The target is a NUMOD4 domain-containing protein from Pantoea, and the sequence used here may be just one domain of it.

Target sequence: MIISATEEQWKPVPVEDYSRAYEVSTLGRVRGIDRIGSSDFFIRRIRGVIMKGRICSDGSKTVSLSVNRKRAKFCVDWLVASAFIANPHGYVTPRHLNNDLSDNRAVNLAWGTEAEVMQEATC

Its site combines nonpolar groups (Val15, Phe74, Cys75, Trp78, Val92), acidic side chains (Asp77, Glu114) and accessible backbone around Gly90. The binder is a nanobody, numbered sequentially along its chain.

Starting sequence: EVQLVESGGGLVQTGDSLRLSCAASGSGKFIYAWAWFRQAPGKQRELVARVPFGGDTYYADFAKVRFTISRDTAKQTVYLQMSSLRPEDTAVYYCAVRAGYRYYWGQGTQVTVSS

The structures and binding effects described here come from a prediction model, so they are plausible estimates rather than measurements. Each trial alters the nanobody and is compared with the reference, the best design so far. Initially, Phe30 and Tyr32 of CDR1 and Phe53 of CDR2 gather around target Trp78, while Arg50 of CDR2 pairs with target Glu114. In CDR3, Arg98 lies against target Val92 and Tyr101 against target Asp77.

Trial 1 puts lysine in place of Tyr32 and glutamate in place of Gly100. The design ranks lower. Tyr32 packs against target Phe74, Cys75 and Trp78 and hydrogen-bonds to the Cys75 backbone, while Gly100 grazes Cys75. Charges may suit this nonpolar patch poorly, but the model cannot place the variant reliably.

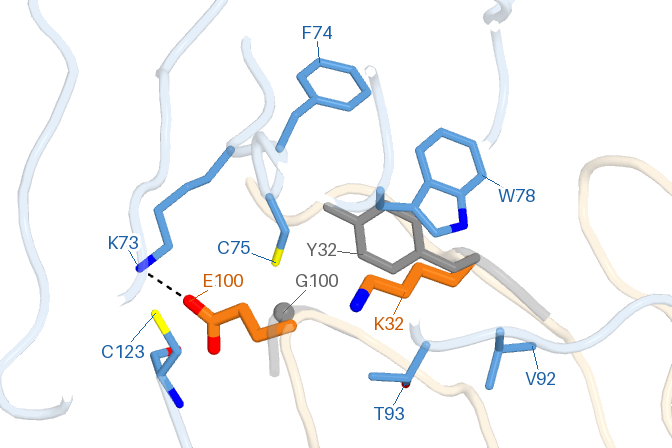
Lysine at 32 and glutamate at 100 near target Phe74, Cys75 and Trp78, with old side chains gray, new ones orange and target residues blue. Each close-up shows one of several predicted models, with close polar atoms joined by dashes; the discussion ignores those that don't recur across predictions.

Trial 2 uses glycine in place of Pro52 and isoleucine in place of Phe53. Predicted affinity is lower. The original pair rests on target Gly90, Val15 and Trp78. Glycine may loosen CDR2, and isoleucine lacks the ring's broad face, though the variant's pose is too uncertain to test either idea.

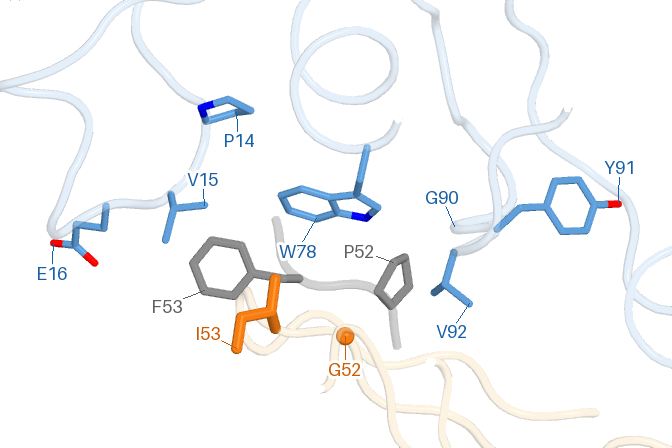
Glycine at 52 and isoleucine at 53, with target Val15, Trp78 and Gly90.

With proline in place of Tyr32 and leucine in place of Phe53, trial 3 underperforms in silico. Two rings that contact target Trp78 disappear together. No dependable pose emerges, and either substitution could be responsible.

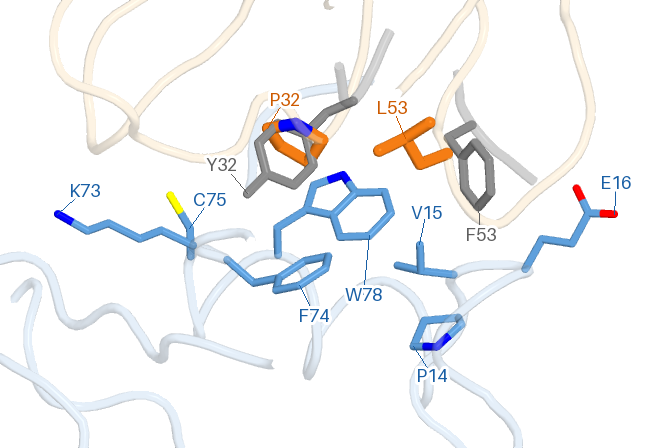
Proline at 32 and leucine at 53, with target Val15, Phe74 and Trp78.

Trial 4 introduces asparagine in place of both Tyr32 and Tyr58, and ranks lower. Tyr58 only brushes target His89, so Tyr32 has more to lose. A small amide may cover target Trp78 poorly, although the new contacts remain unresolved.

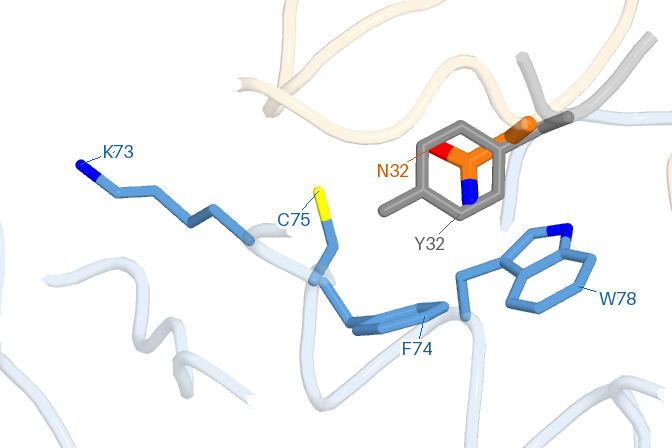
Asparagine at 32, with target Phe74, Cys75 and Trp78.

Trial 5 combines glutamine in place of Arg50 with leucine in place of Phe53. By the model, it is less likely to bind. Arg50 hydrogen-bonds to the target backbone at His89 and Gly90, and neutral glutamine cannot reproduce its salt bridge with Glu114. The Phe53 ring goes too, and the binding geometry becomes uncertain.

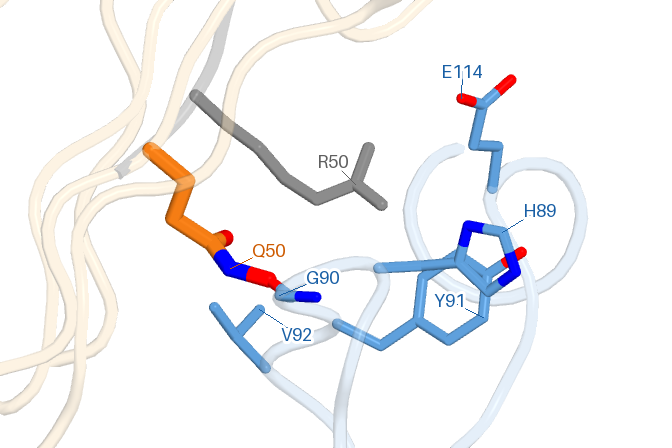
Glutamine at 50, with target His89, Gly90 and Glu114.

Trial 6 places phenylalanine in place of Lys29 and leucine in place of Gly100. Predicted affinity is higher, and both substitutions enter the reference. Lys29 has no steady partner, and Phe29 only skims target Ala72. Leu100, however, packs on target Lys73, whose long hydrocarbon stem offers a surface that glycine cannot reach. Nanobody Gly28 also gains a backbone hydrogen bond with Lys73. These additions plausibly outweigh Arg50's lost bonds to target His89 and Gly90.

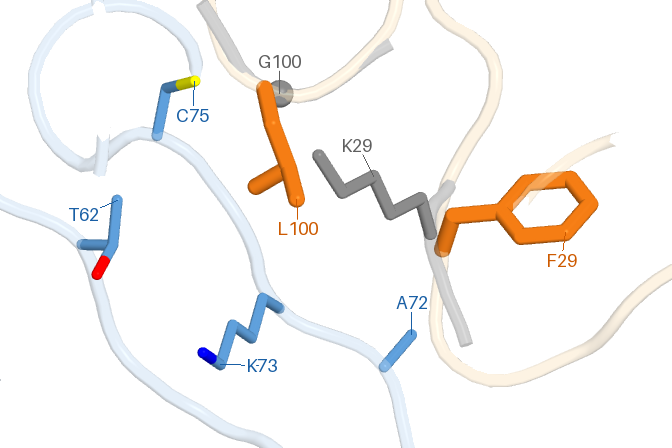
Phenylalanine at 29 and leucine at 100, with target Ala72, Lys73 and Cys75.

Trial 7, with alanine in place of Gly28 and phenylalanine in place of Tyr32, ranks far lower. Alanine might restrict the backbone shape through which Gly28 bonds to target Lys73, and phenylalanine lacks the hydroxyl available for bonding to target Cys75. Without a trustworthy pose, neither explanation can be checked.

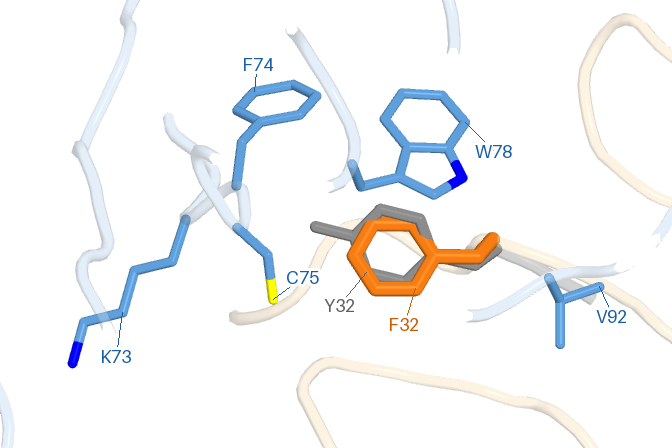
Phenylalanine at 32, with target Phe74, Cys75 and Trp78.

Trial 8 takes methionine in place of Phe29 and leucine in place of Tyr32. Predicted affinity is much lower. Phe29 has little contact to give up, whereas Tyr32 engages target Cys75 and Trp78. The model settles on no clear arrangement, leaving the size of the drop unexplained.

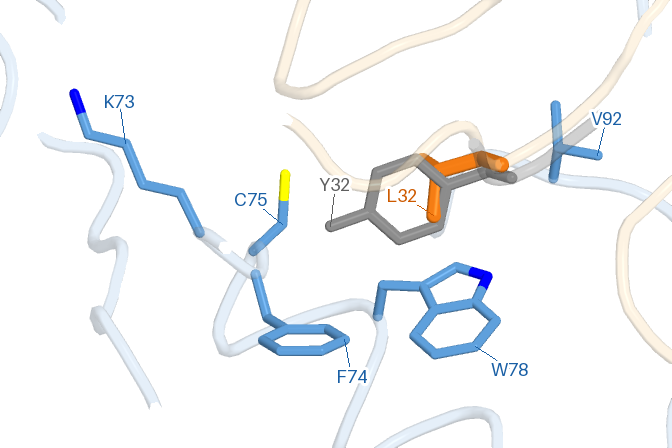
Leucine at 32, with target Cys75, Trp78 and Val92.

In trial 9, alanine in place of Phe30 and glutamine in place of Asp56 underperform by a wide margin in silico. Phe30 spans target Val15, Phe74 and Trp78. Alanine bonds to the target Lys73 backbone but keeps only the Phe74 packing, and nanobody Tyr101 loses hold of target Asp77. Position 56 remains at the fringe, so the missing ring is the likelier cause.

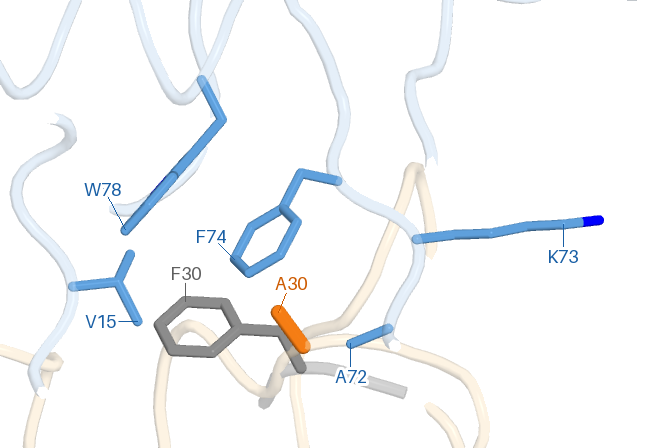
Alanine at 30, with target Val15, Phe74 and Trp78.

Trial 10 has asparagine in place of Tyr58 and arginine in place of Tyr101. It ranks higher, and the pair is carried forward. Position 58 has no steady contact before or after. Tyr101 lies across target Ser60, Cys75, Asp77 and Ala121, hydrogen-bonding to Asp77. Arginine instead forms salt bridges with target Asp77 and Glu120 and bonds to the Pro94 backbone. Matching a positive charge to this acidic region probably explains the gain.

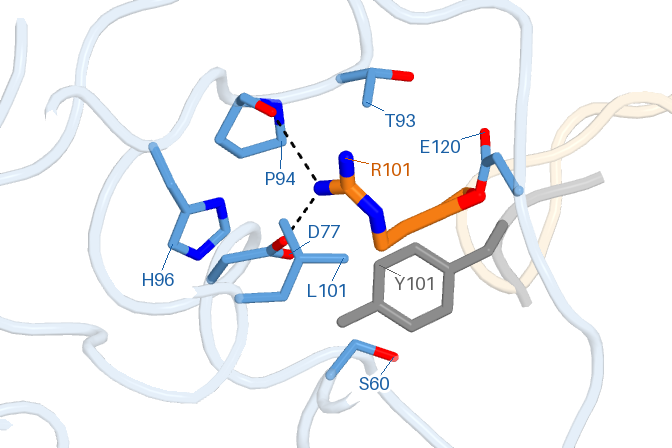
Arginine at 101, with target Asp77, Pro94 and Glu120.

Trial 11 tries methionine in place of Phe53 and alanine in place of Leu100. The model rates binding as less likely. Methionine keeps target Trp78 but loses Val15, and alanine hardly reaches target Cys75, on which Leu100 now packs. Thinner nonpolar coverage at both positions may be the cost.

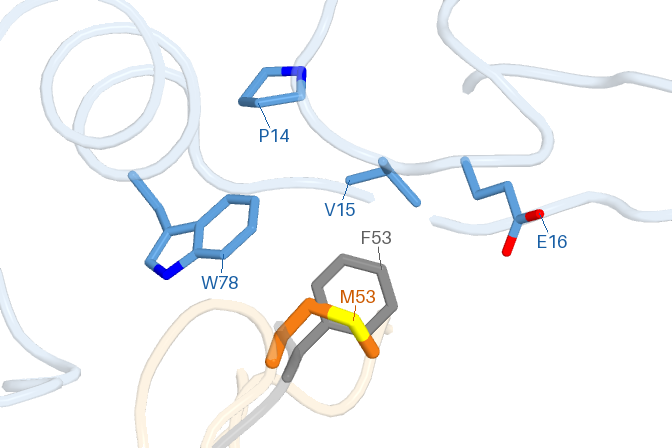
Methionine at 53, with target Val15 and Trp78.

Trial 12 sets isoleucine in place of both Tyr32 and Tyr103. Predicted affinity is about the same, and the reference stands. Ile32 gives up target Cys75 but packs on Trp78 and Val92, while Ile103 keeps target Met118 and loses Glu114. Nanobody Leu100 adds packing on target Lys73 and Phe74, perhaps compensating. Tyrosine at 32 thus appears dispensable in this setting.

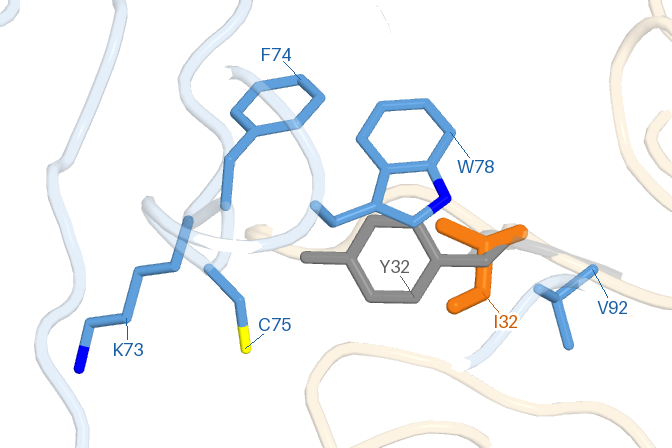
Isoleucine at 32, with target Cys75, Trp78 and Val92.

Trial 13 puts leucine in place of both Pro52 and Phe53, and the result ranks lower. Leu52 packs on target Gly90, which proline now only grazes. Leu53 keeps target Val15 but loses Trp78, and nanobody Tyr32 comes away from target Cys75. These losses seem to exceed the gain.

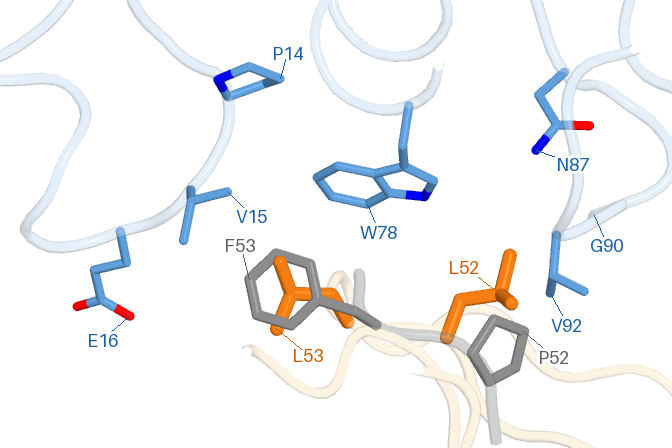
Leucines at 52 and 53, with target Val15, Trp78 and Gly90.

With arginine in place of Phe53 and tyrosine in place of Arg102, trial 14 has lower predicted affinity. Arg102 rests on target Glu120 and Thr122. Tyrosine spreads over target Val117 and Gln119 to Ala121 and hydrogen-bonds to Asp58. Arg53, however, finds no stable partner, and nanobody Arg101 loses its bond to target Pro94. The added contacts apparently fail to compensate for leaving target Val15 and Trp78.

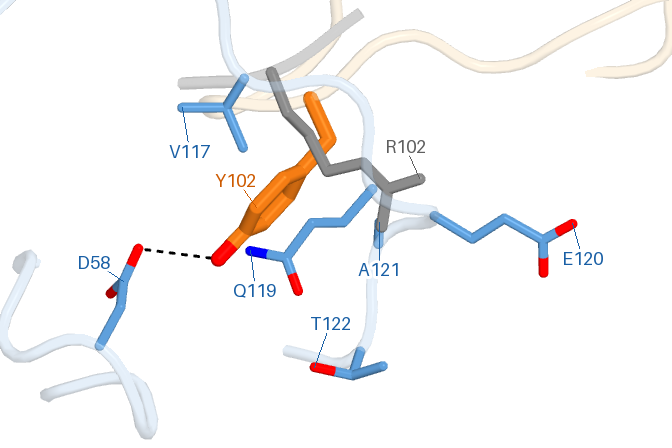
Tyrosine at 102, with target Asp58, Val117 and Glu120.

Trial 15 pairs proline in place of Tyr32 with leucine in place of Pro52. It outperforms the reference in silico and replaces it. Pro32 gives up target Cys75 but packs on Trp78, and Leu52 settles on target Gly90. Nanobody Arg50 regains its bond to Gly90, and Leu100 adds target Lys73, although Phe53 loses Trp78. Both substitutions appeared earlier in lower-ranking designs, each alongside Leu53, which suggests that their value depends on their companions.

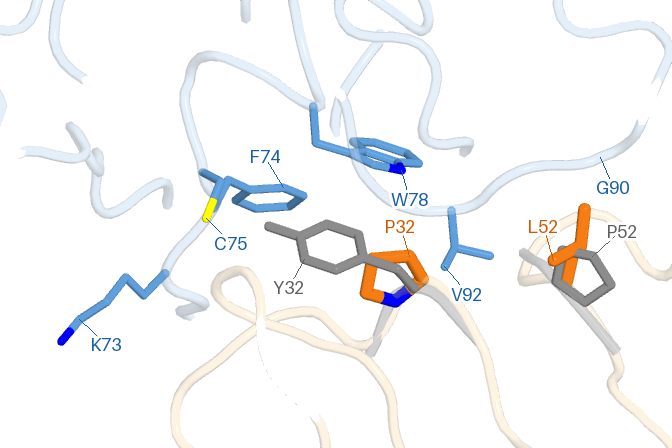
Proline at 32 and leucine at 52, with target Trp78, Gly90 and Val92.

Trial 16 uses tyrosine in place of Arg50 and threonine in place of Arg101. By the model, binding is far less likely. Tyr50 preserves the contacts with target Gly90 and Val92 but not the salt bridge to Glu114. Thr101 hydrogen-bonds to target Asp58, abandoning Asp77, Thr93 and Pro94. Losing both charge pairs is a reasonable explanation, though their shares cannot be separated.

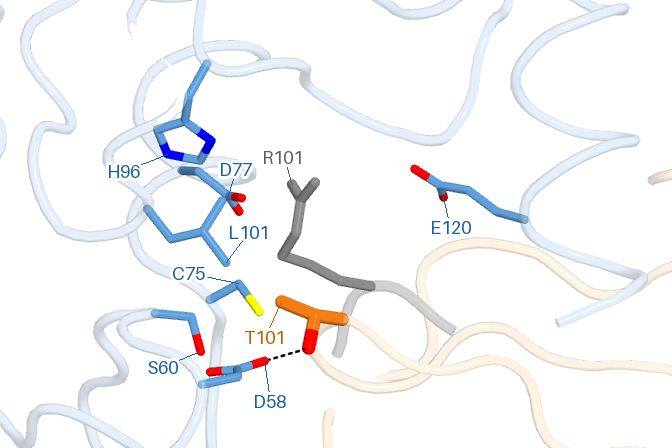
Threonine at 101, with target Asp58, Ser60 and Asp77.

Trial 17 brings leucine in place of Phe53 and isoleucine in place of Asn58, and ranks much lower. Position 58 brushes target His89 and Gly90 either way. Leu53 slips off target Val15 and scarcely meets Pro14. This points to the lost ring, although so small a contact change hardly explains so large a fall.

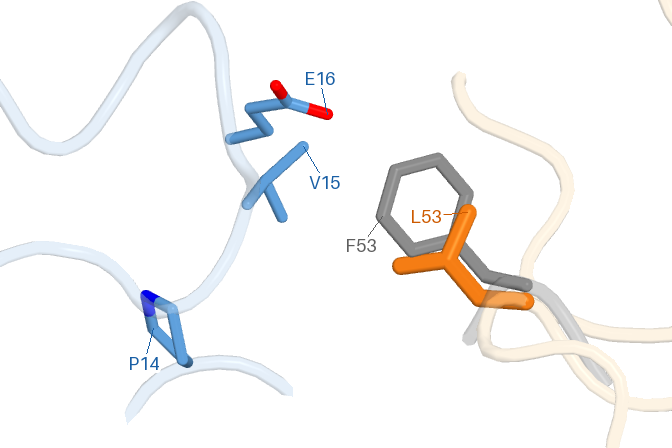
Leucine at 53, with target Pro14, Val15 and Glu16.

Trial 18 has tyrosine in place of Phe30 and serine in place of Arg50. Predicted affinity is far lower. Tyr30 reproduces the contacts of phenylalanine, whereas short, neutral Ser50 loses target Gly90, Val92 and Glu114. Serine is the stronger suspect, though the contacts cannot rule out a penalty for tyrosine's hydroxyl.

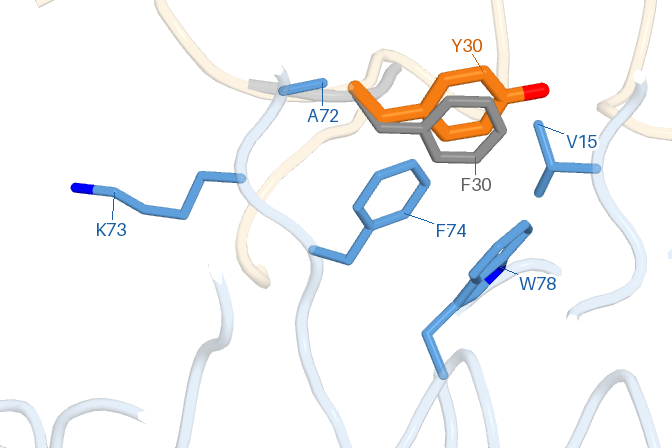
Tyrosine at 30, with target Val15, Phe74 and Trp78.

In trial 19, phenylalanine in place of Leu52 and tyrosine in place of Leu100 underperform badly in silico. Phe52 adds target Val92 to Gly90. Tyr100 keeps target Cys75 and trades Lys73 for packing on Cys56 and Thr62 and hydrogen bonds to Asp58 and Ser60. Meanwhile, nanobody Ala33, Arg50 and Arg101 lose contacts with target Val92, Gly90 and Thr93, respectively. The larger rings may displace their neighbors.

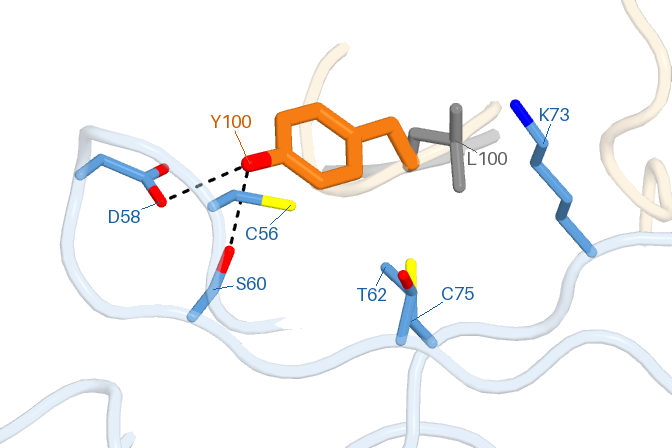
Tyrosine at 100, with target Asp58, Ser60, Lys73 and Cys75.

The best design overall is that of trial 15, which ranks far above the start and has a confidently predicted interface. It carries the substitutions Phe29, Pro32, Leu52, Asn58, Leu100 and Arg101.

Final sequence: EVQLVESGGGLVQTGDSLRLSCAASGSGFFIPAWAWFRQAPGKQRELVARVLFGGDTNYADFAKVRFTISRDTAKQTVYLQMSSLRPEDTAVYYCAVRALRRYYWGQGTQVTVSS

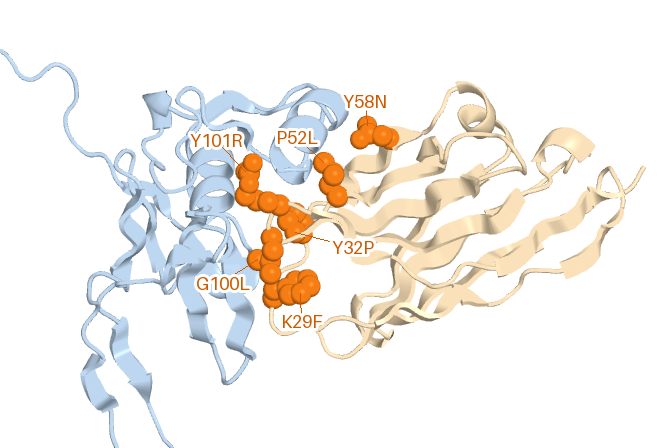
The whole final complex, with the target pale blue, the nanobody pale orange and the side chains that differ from the start as orange spheres.

The predictions favor a binder that covers this target's nonpolar patch and pairs with its acidic residues, although every trial changes two positions, so individual preferences are inferred. An aromatic ring at nanobody position 30 spans target Val15, Phe74 and Trp78, and phenylalanine at 53 covers Val15. Arginines at 50 and 101 pair with target Glu114 and Asp77 while bonding to the Gly90 and Pro94 backbone. Leucine suits position 52, against target Gly90, and position 100, against target Lys73 and Cys75. Gly28 and Phe30 hold the target Lys73 backbone, and Ala33 and Arg98 cover target Val92. Position 32 depends on context, accommodating tyrosine, isoleucine or proline against target Trp78.

The predictions argue against removing the ring at 30 or 53, neutralizing the arginines at 50 and 101, or enlarging both leucines to aromatic residues. Extra contacts seem to help only when these central interactions survive.